Swapping side chains on a minibinder for ribonuclease VapC

The target is ribonuclease VapC from Chloroflexota.

Target sequence: MARYLLDTNVLILHLRERRDITAMLEKWIRIHHLFISVVTRTEILAGMRPHEEKRTMELLESLDNIPIDGAIADRAGRLIYQYARRGVVLSLADALIAATALEHDLILVTTNPKHFPMPELALYPVE

Starting binder sequence: MSPKELLKSEGISMFKFTYMLRQKGYAVVDKEAKEKGLSPEEVEAKREKVREKVEELLLLLFQ

The predicted pose of the binder on its target:
């Protein structure tokens, strides 16, 4: 039993019915703990169409949504600062998602592992 | 017919099924909160228990 944080693109692929992602997540929700950051919730809602709202809300509410508290905000800010000094620009969304995974000991499921260069972050890359 | 096959035959994804179970549990919490005047922290603690029980049920039904 694992504790997975799903990034925004993973949920988008699921909502667009990509077969491998949907099959994986249908299996995982039975046997693993599946989380999203409220950052991901925001991005999904911002991109949905009105006729998609019921199905979208059913998905979001079936997952454990992690809010951004002060500890997550602080860690995300320090990640952005740290990597900027190395010439690596982390987006606010990616930094908050990484910080959420680190603060909650989650494995980040991502289509973009290159966006997460932190060695301390456990990643599950998906293509 | 297994529970997985039944849900598939009704067009119900595992995510929709999980959502439906959670909403039923949350309705019970909301009724108690209204009757007893529970604080937001007490409501969230009870909702977390609902999510834990739904997770246990999913494991039991679909292992």
């Amino acid at each position: 039993m694992a504790r997975y944080l799903l990034d925004t693109n993973v949920l988008i692929l699921h909502l667009r019915e990509r077969r491998d992602i949907t099959a994986m997540l249908e299996k995982w929700i039975r046997i693993h703990h599946l989380f999203i950051s409220v950052v991901t919730r925001t991005e999904i809602l911002a991109g949905m169409r009105p006729h998609e709202e019921k199905r979208t809300m059913e998905l979001l509410e079936s997952l454990d949504n992690i809010p951004i508290d002060g500890a997550i905000a602080d860690r995300a800010g320090r990640l952005i600062y740290q990597y900027a000094r190395r010439g690596v620009v982390l987006s606010l969304a990616d930094a908050l998602i990484a910080a959420t995974a680190l603060e909650h000991d989650l494995i980040l499921v991502t289509t973009n592992p290159k966006h997460f260069p932190m060695p301390e972050l456990a990643l599950y890359p998906v293509e | 017919m297994s529970p997985k096959e039944l849900l598939k035959s009704e067009g119900i994804s595992m995510f929709k099924f999980t959502y439906m179970l959670r909403q039923k549990g949350y309705a019970v919490v909301d009724k108690e909160a209204k009757e007893k005047g529970l604080s937001p922290e007490e409501v969230e603690a009870k909702r977390e228990k609902v999510r834990e029980k739904v997770e246990e049920l999913l494991l039991l039904l679909f292992q």

All structures and binding outcomes here come from a computer model's assessment of the interface, and none is measured.

What happens when the starting binder takes both M14->H and Y19->F? The mutant is predicted to bind far more weakly. Both positions lie on the binder's second helix, where M14 rests against the target's E26, I29 and R30 and makes a backbone hydrogen bond to E26, while Y19 lies against the target's E58 and E61. The model cannot place the mutant reliably, so there are no new contacts to read, and this pair alone cannot show which swap does the harm.

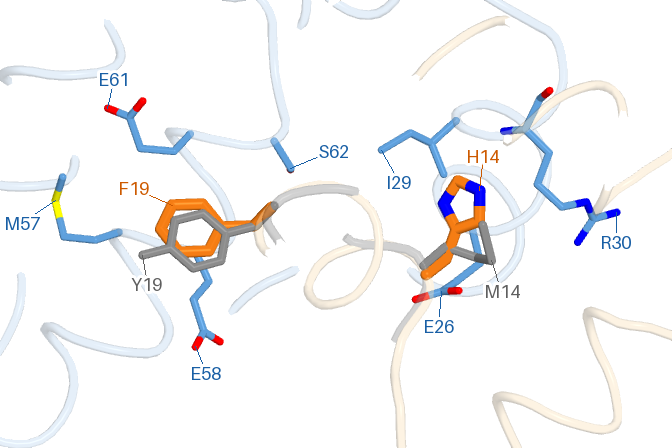
M14->H and Y19->F are laid onto the earlier design's pose near target E26, I29, R30, E58 and E61, with old side chains gray, new ones orange and target residues blue. These views use one predicted model apiece and draw its polar contacts as dashes; the text follows the consensus of the predictions, so the two can differ.

What does M14->H do by itself? Predicted binding is weaker than for the starting design, and the binder's placement is again uncertain. A plausible reading is that flexible, nonpolar methionine fits against the target's I29 and the carbon stretches of E26 and R30 better than a rigid, more polar ring.

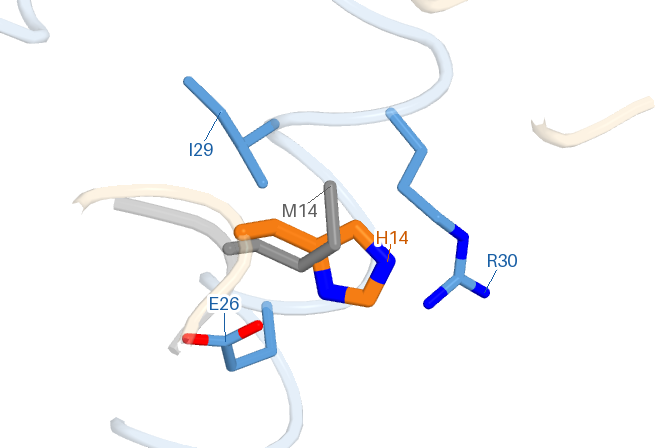
The binder's M14->H is shown with target E26, I29 and R30.

How does the starting design respond to R22->K, further along the second helix? It is expected to bind more weakly. Arginine hydrogen bonds to the target backbone at E61, S62 and L63 and forms a salt bridge with the target's D64. Lysine keeps the salt bridge and the bond to S62, and both it and the binder's Y19 now touch that serine, but the bonds to E61 and L63 disappear. Lysine's single amino group probably cannot span the backbone as arginine's broad tip does, which seems to matter in this design.

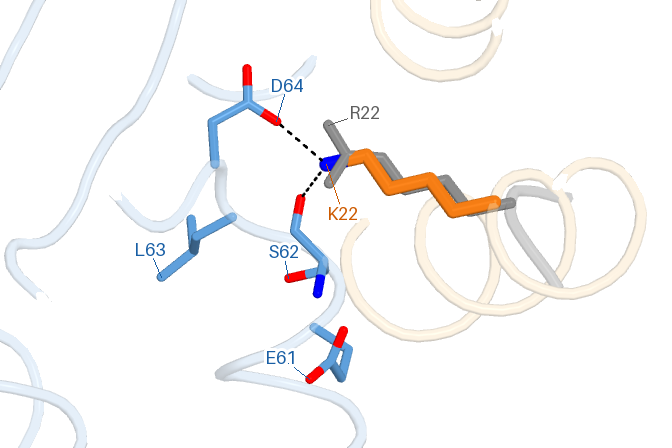
The binder's R22->K appears beside target E61, S62, L63 and D64.

And Y19->F on its own? This mutant is computed to bind more weakly than the starting design. Phenylalanine is tyrosine without the hydroxyl, and its ring meets the same target residues, E58 and E61. The contacts do not explain the loss.

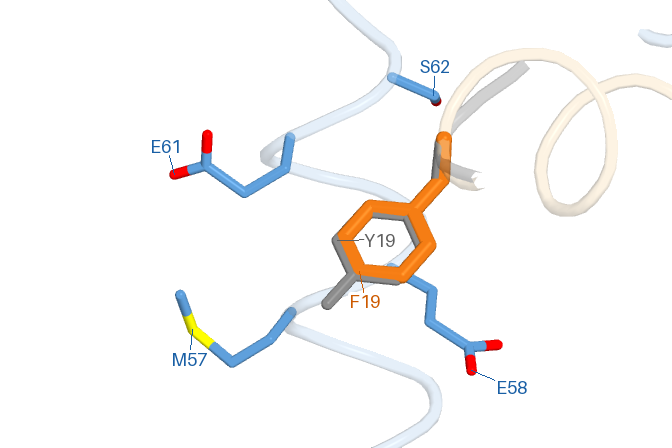
Y19->F on the binder is drawn with target M57, E58, E61 and S62.

What comes of E55->H, on the binder's third helix? The mutant is predicted to bind more tightly and becomes the best design so far, so H55 is carried forward. Glutamate touches only the target's H33, whereas histidine lies against both H32 and H33. Trading a negative charge for a mostly neutral ring likely gives these target strand residues a broader face to rest on.

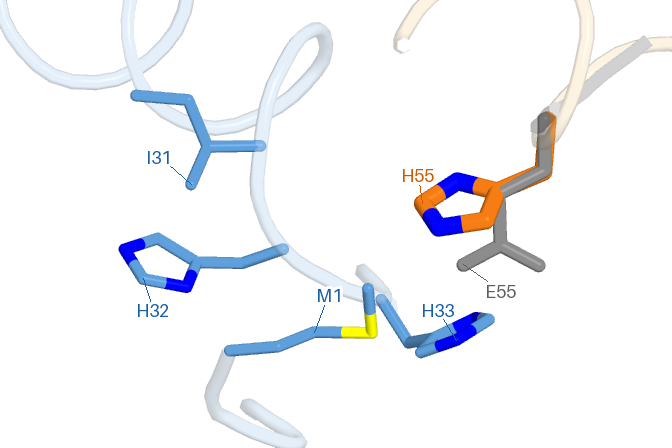
The binder's E55->H is shown among target M1, I31, H32 and H33.

With H55 in place, what do F15->D and R22->W do together? Modelled binding becomes much weaker, and no dependable pose emerges. Before the swaps, the binder's F15, on the second helix, sits among the target's H14, L25, E26, I29, L59 and S62, while R22 bonds to the target backbone and pairs with D64. Aspartate would put a charge into a largely greasy patch, near the target's negative E26, and tryptophan cannot form arginine's salt bridge. Either could be costly, but their effects are not separated.

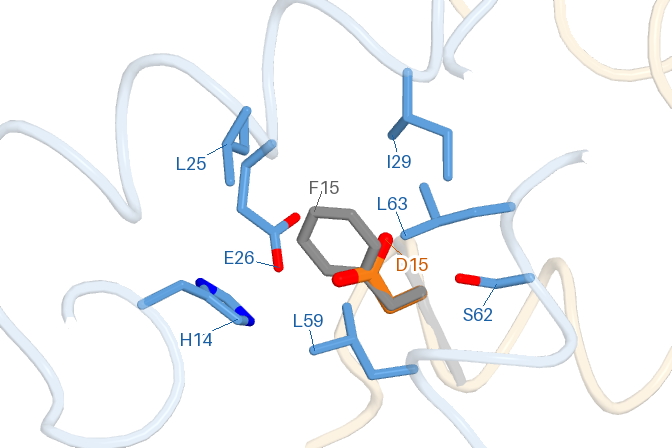
F15->D is laid onto the earlier design's pose, near target H14, L25, E26, I29, L59 and S62.

How about K4->W on the first helix, paired with M14->D? The prediction is far weaker binding than for the best design so far. The binder's K4 sits near the target's similarly charged R30, and tryptophan removes that pairing without finding a lasting contact. D14 keeps methionine's neighbors and adds a salt bridge to the target's R30, but it also brings a negative charge close to the target's E26. That repulsion and the loss of nonpolar surface may outweigh the bridge, though W4 could share the blame.

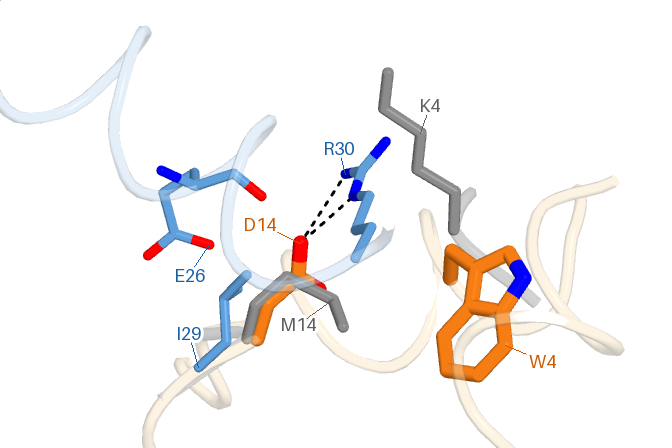
The binder's M14->D and K4->W are shown with target E26, I29 and R30.

What does Y19->F do in the design that carries H55? Predicted binding is about the same, and tyrosine stays. Either ring lies against the target's E58 and E61, although in the mutant the binder's R22 no longer leans on target S62. Since the same swap sets the starting design back, any value in the hydroxyl appears to depend on the rest of the binder.

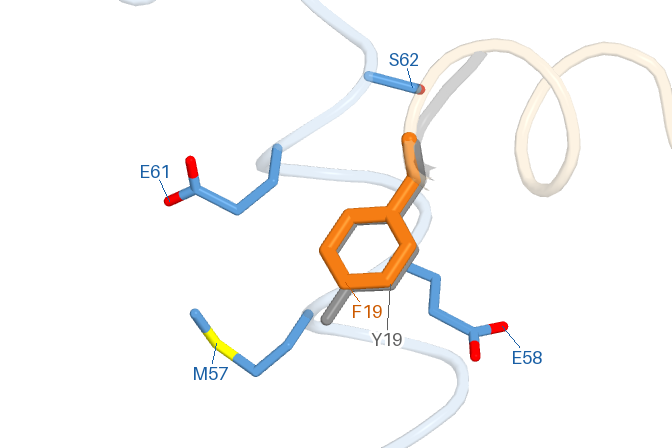
Target M57, E58, E61 and S62 are drawn around the binder's Y19->F.

What if S13->T, in the loop before the second helix, accompanies M14->H? The pair is expected to bind more weakly than the best design so far. Threonine settles against the target's E26, which serine only grazes, and H14 adds a hydrogen bond to E26 while keeping methionine's contacts. Elsewhere, binder F15 reaches target L34 and binder T18 loses target I29. The added contacts bring no net benefit, in line with the earlier result for H14 alone, but threonine's own effect is unknown.

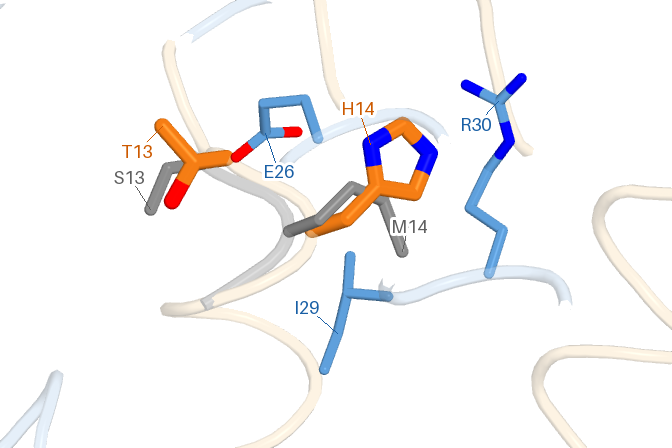
S13->T and M14->H on the binder appear with target E26, I29 and R30.

How does the binder fare with Y19->R and F62->W? It is modelled as binding more weakly than the best design so far. R19 still lies along the target's E58 and E61 and gains a salt bridge to E61. W62, in the loop at the binder's end, rests on target R30 as phenylalanine does. However, binder M14 loses its backbone hydrogen bond to target E26, and binder R22 stops leaning on target S62. The new side chains may shift the binder enough to cancel the bridge's benefit, though neither can be singled out.

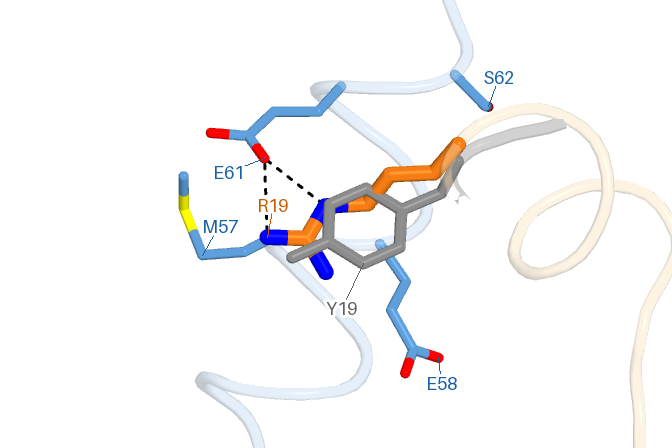
The binder's Y19->R is shown beside target M57, E58, E61 and S62.

What follows from combining F15->L with H55->F? Tighter binding is predicted, making this the best design so far, and both swaps are carried forward. The smaller L15 keeps the target's E26, I29 and S62, gives up its H14, L25 and L59, and gains a backbone hydrogen bond to E26. F55 retains the target's H32 and H33 and extends to its nonpolar M1 and I31. The binder's R22 also gains a bond to the backbone of target S62, while binder M14 loses touch with target I29. Leucine may let the second helix seat differently, and phenylalanine may suit its greasy neighbors, but the gain belongs to the pair.

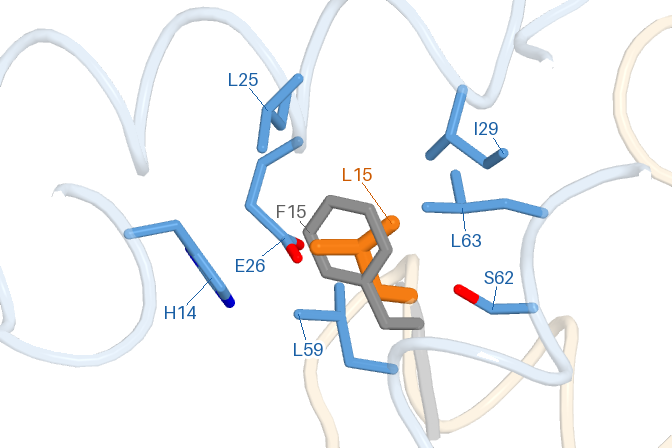
The binder's F15->L is drawn with target H14, L25, E26, I29, L59 and S62.

What is the effect of R51->G on the third helix, together with Q63->N at the binder's tip? Computed binding is weaker than for the design with L15 and F55. Position 51 only brushes the target's D64, before and after. Q63 has no stable partner, whereas N63 hydrogen bonds to the backbone of target R30 and touches I31. Contacts along the second helix also rearrange, with binder L15 losing target S62 and binder R22 losing its bond to that residue's backbone, so the cost may arise away from the swaps themselves.

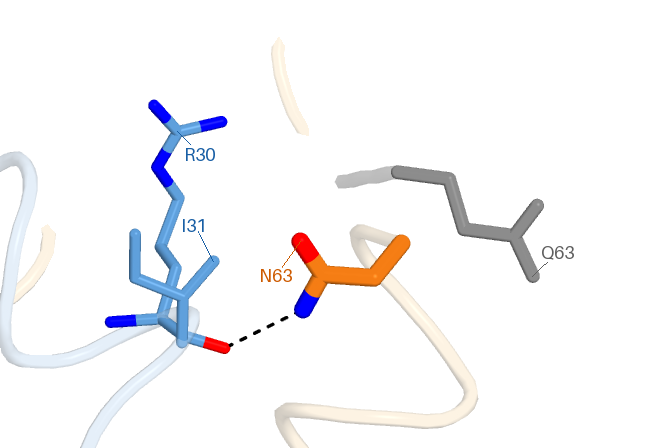
Q63->N on the binder is shown next to target R30 and I31.

And R51->G alone? It is predicted to bind far more weakly than the best design so far. The faint contact with target D64 is unchanged and cannot explain this, but the binder's L15 and R22 lose the same links to target S62. Glycine tends to destabilize helices, so the swap may loosen the fold that positions those residues. The milder loss in the preceding mutant suggests that N63 compensates in part when G51 is present.

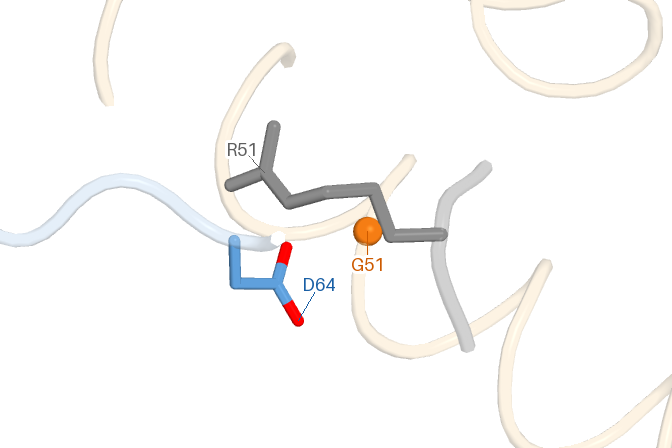
The binder's R51->G appears with target D64.

How does M14->H play out alongside L15 and F55? The model predicts weaker binding. Histidine keeps the backbone hydrogen bond to target E26, adds another hydrogen bond to it and still touches target R30. It no longer nestles against E26, however, and binder R22 loses its bond to the backbone of target S62. A pliable, nonpolar side chain again seems worth more here than an added polar bond.

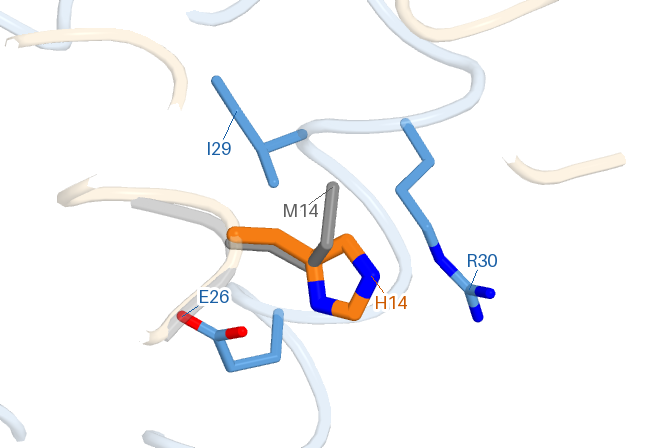
Target E26, I29 and R30 are shown around the binder's M14->H.

What does R22->K do in this same design? Expected binding is essentially unchanged, and arginine is kept. As before, lysine holds the salt bridge to target D64 and the bond to the backbone of S62, while giving up those to E61 and L63. Binder R51 now rests against target D64, and binder L15 loses target S62. Arginine's wider reach may matter less with L15 and F55 present, although the contacts do not clearly show why.

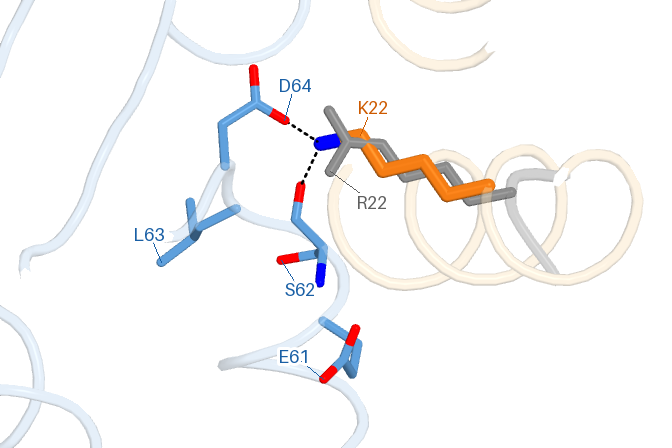
R22->K on the binder is drawn beside target E61, S62, L63 and D64.

Where does F55->Q lead? The mutant is predicted to bind more weakly than the best design so far. Glutamine hydrogen bonds to the target backbone at I29 and R30 and still touches H33, but it gives up the ring's contacts with the target's M1, I31 and H32. Together with the earlier gain from E55->H, this suggests that the patch prefers a broad ring to a slender polar chain, whose hydrogen bonds must compete with water.

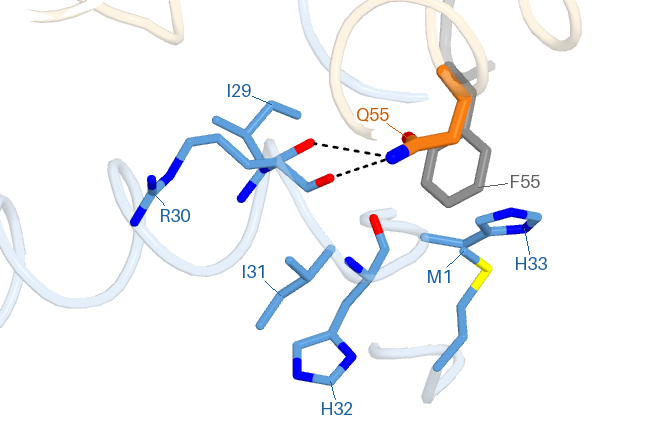
The binder's F55->Q is shown with target M1, I29, R30, I31, H32 and H33.

What happens with F55->H and Q63->N together? Predicted binding stays about level with the best design so far, and neither swap is adopted. H55 loses the target's M1 and I31, keeps H32 and H33, and adds a hydrogen bond to H33. N63, replacing a glutamine with no settled contact, lies against target R30 and hydrogen bonds to it, including to its backbone. These polar contacts may offset the lost nonpolar ones, or the two rings may simply serve about equally well.

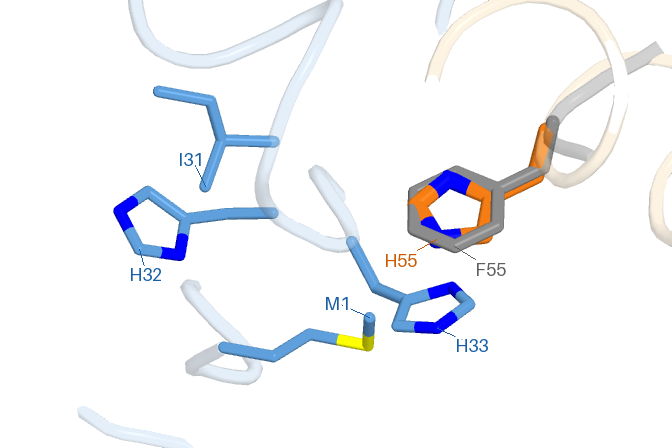
F55->H on the binder appears among target M1, I31, H32 and H33.

Which design comes out best overall? It is the one that differs from the start by F15->L and E55->F, the latter reached by way of histidine. It is predicted to bind far more tightly than the starting binder, and its interface is modelled with confidence.

Final binder sequence: MSPKELLKSEGISMLKFTYMLRQKGYAVVDKEAKEKGLSPEEVEAKREKVREKVFELLLLLFQ

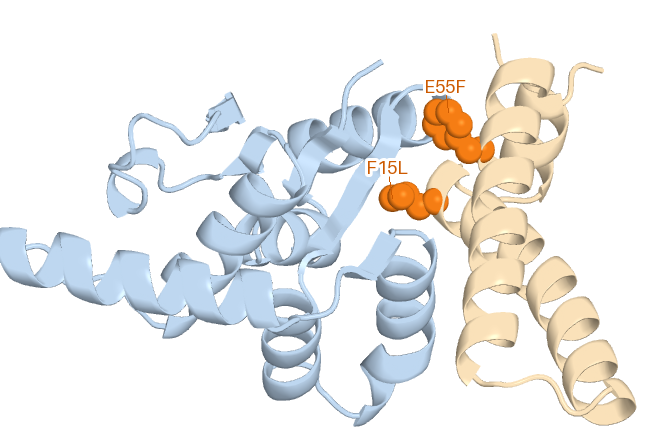
The whole final complex shows the target in pale blue and the binder in pale orange, with the side chains from F15->L and E55->F as orange spheres.

What, then, does this target want from a binder? On the binder's second helix, the predictions favor nonpolar side chains facing the target's E26, I29 and R30: methionine at 14, and at 15 a residue such as leucine, whose benefit is seen only together with F55. Binder T18 and Y19 continue the contact toward the target's E58, E61 and S62, and neither replacement tried improves on tyrosine. Position 22 is best served by a positive side chain that pairs with target D64 and bonds to the nearby backbone, with arginine more dependable than lysine.

On the third helix, the predictions favor a ring at binder position 55 against the target's H32 and H33, with phenylalanine also reaching M1 and I31. The binder's L59 and F62 extend this surface over the target's M1, I31 and R30. The predictions disfavor histidine at binder position 14, glutamate or glutamine at 55, and glycine at 51, even though that position hardly meets the target. Aspartate at 14 or 15 and tryptophan at 22 also look risky, though each is tried only in a pair. An added hydrogen bond or salt bridge often fails to improve predicted binding when existing close contacts are lost along the way.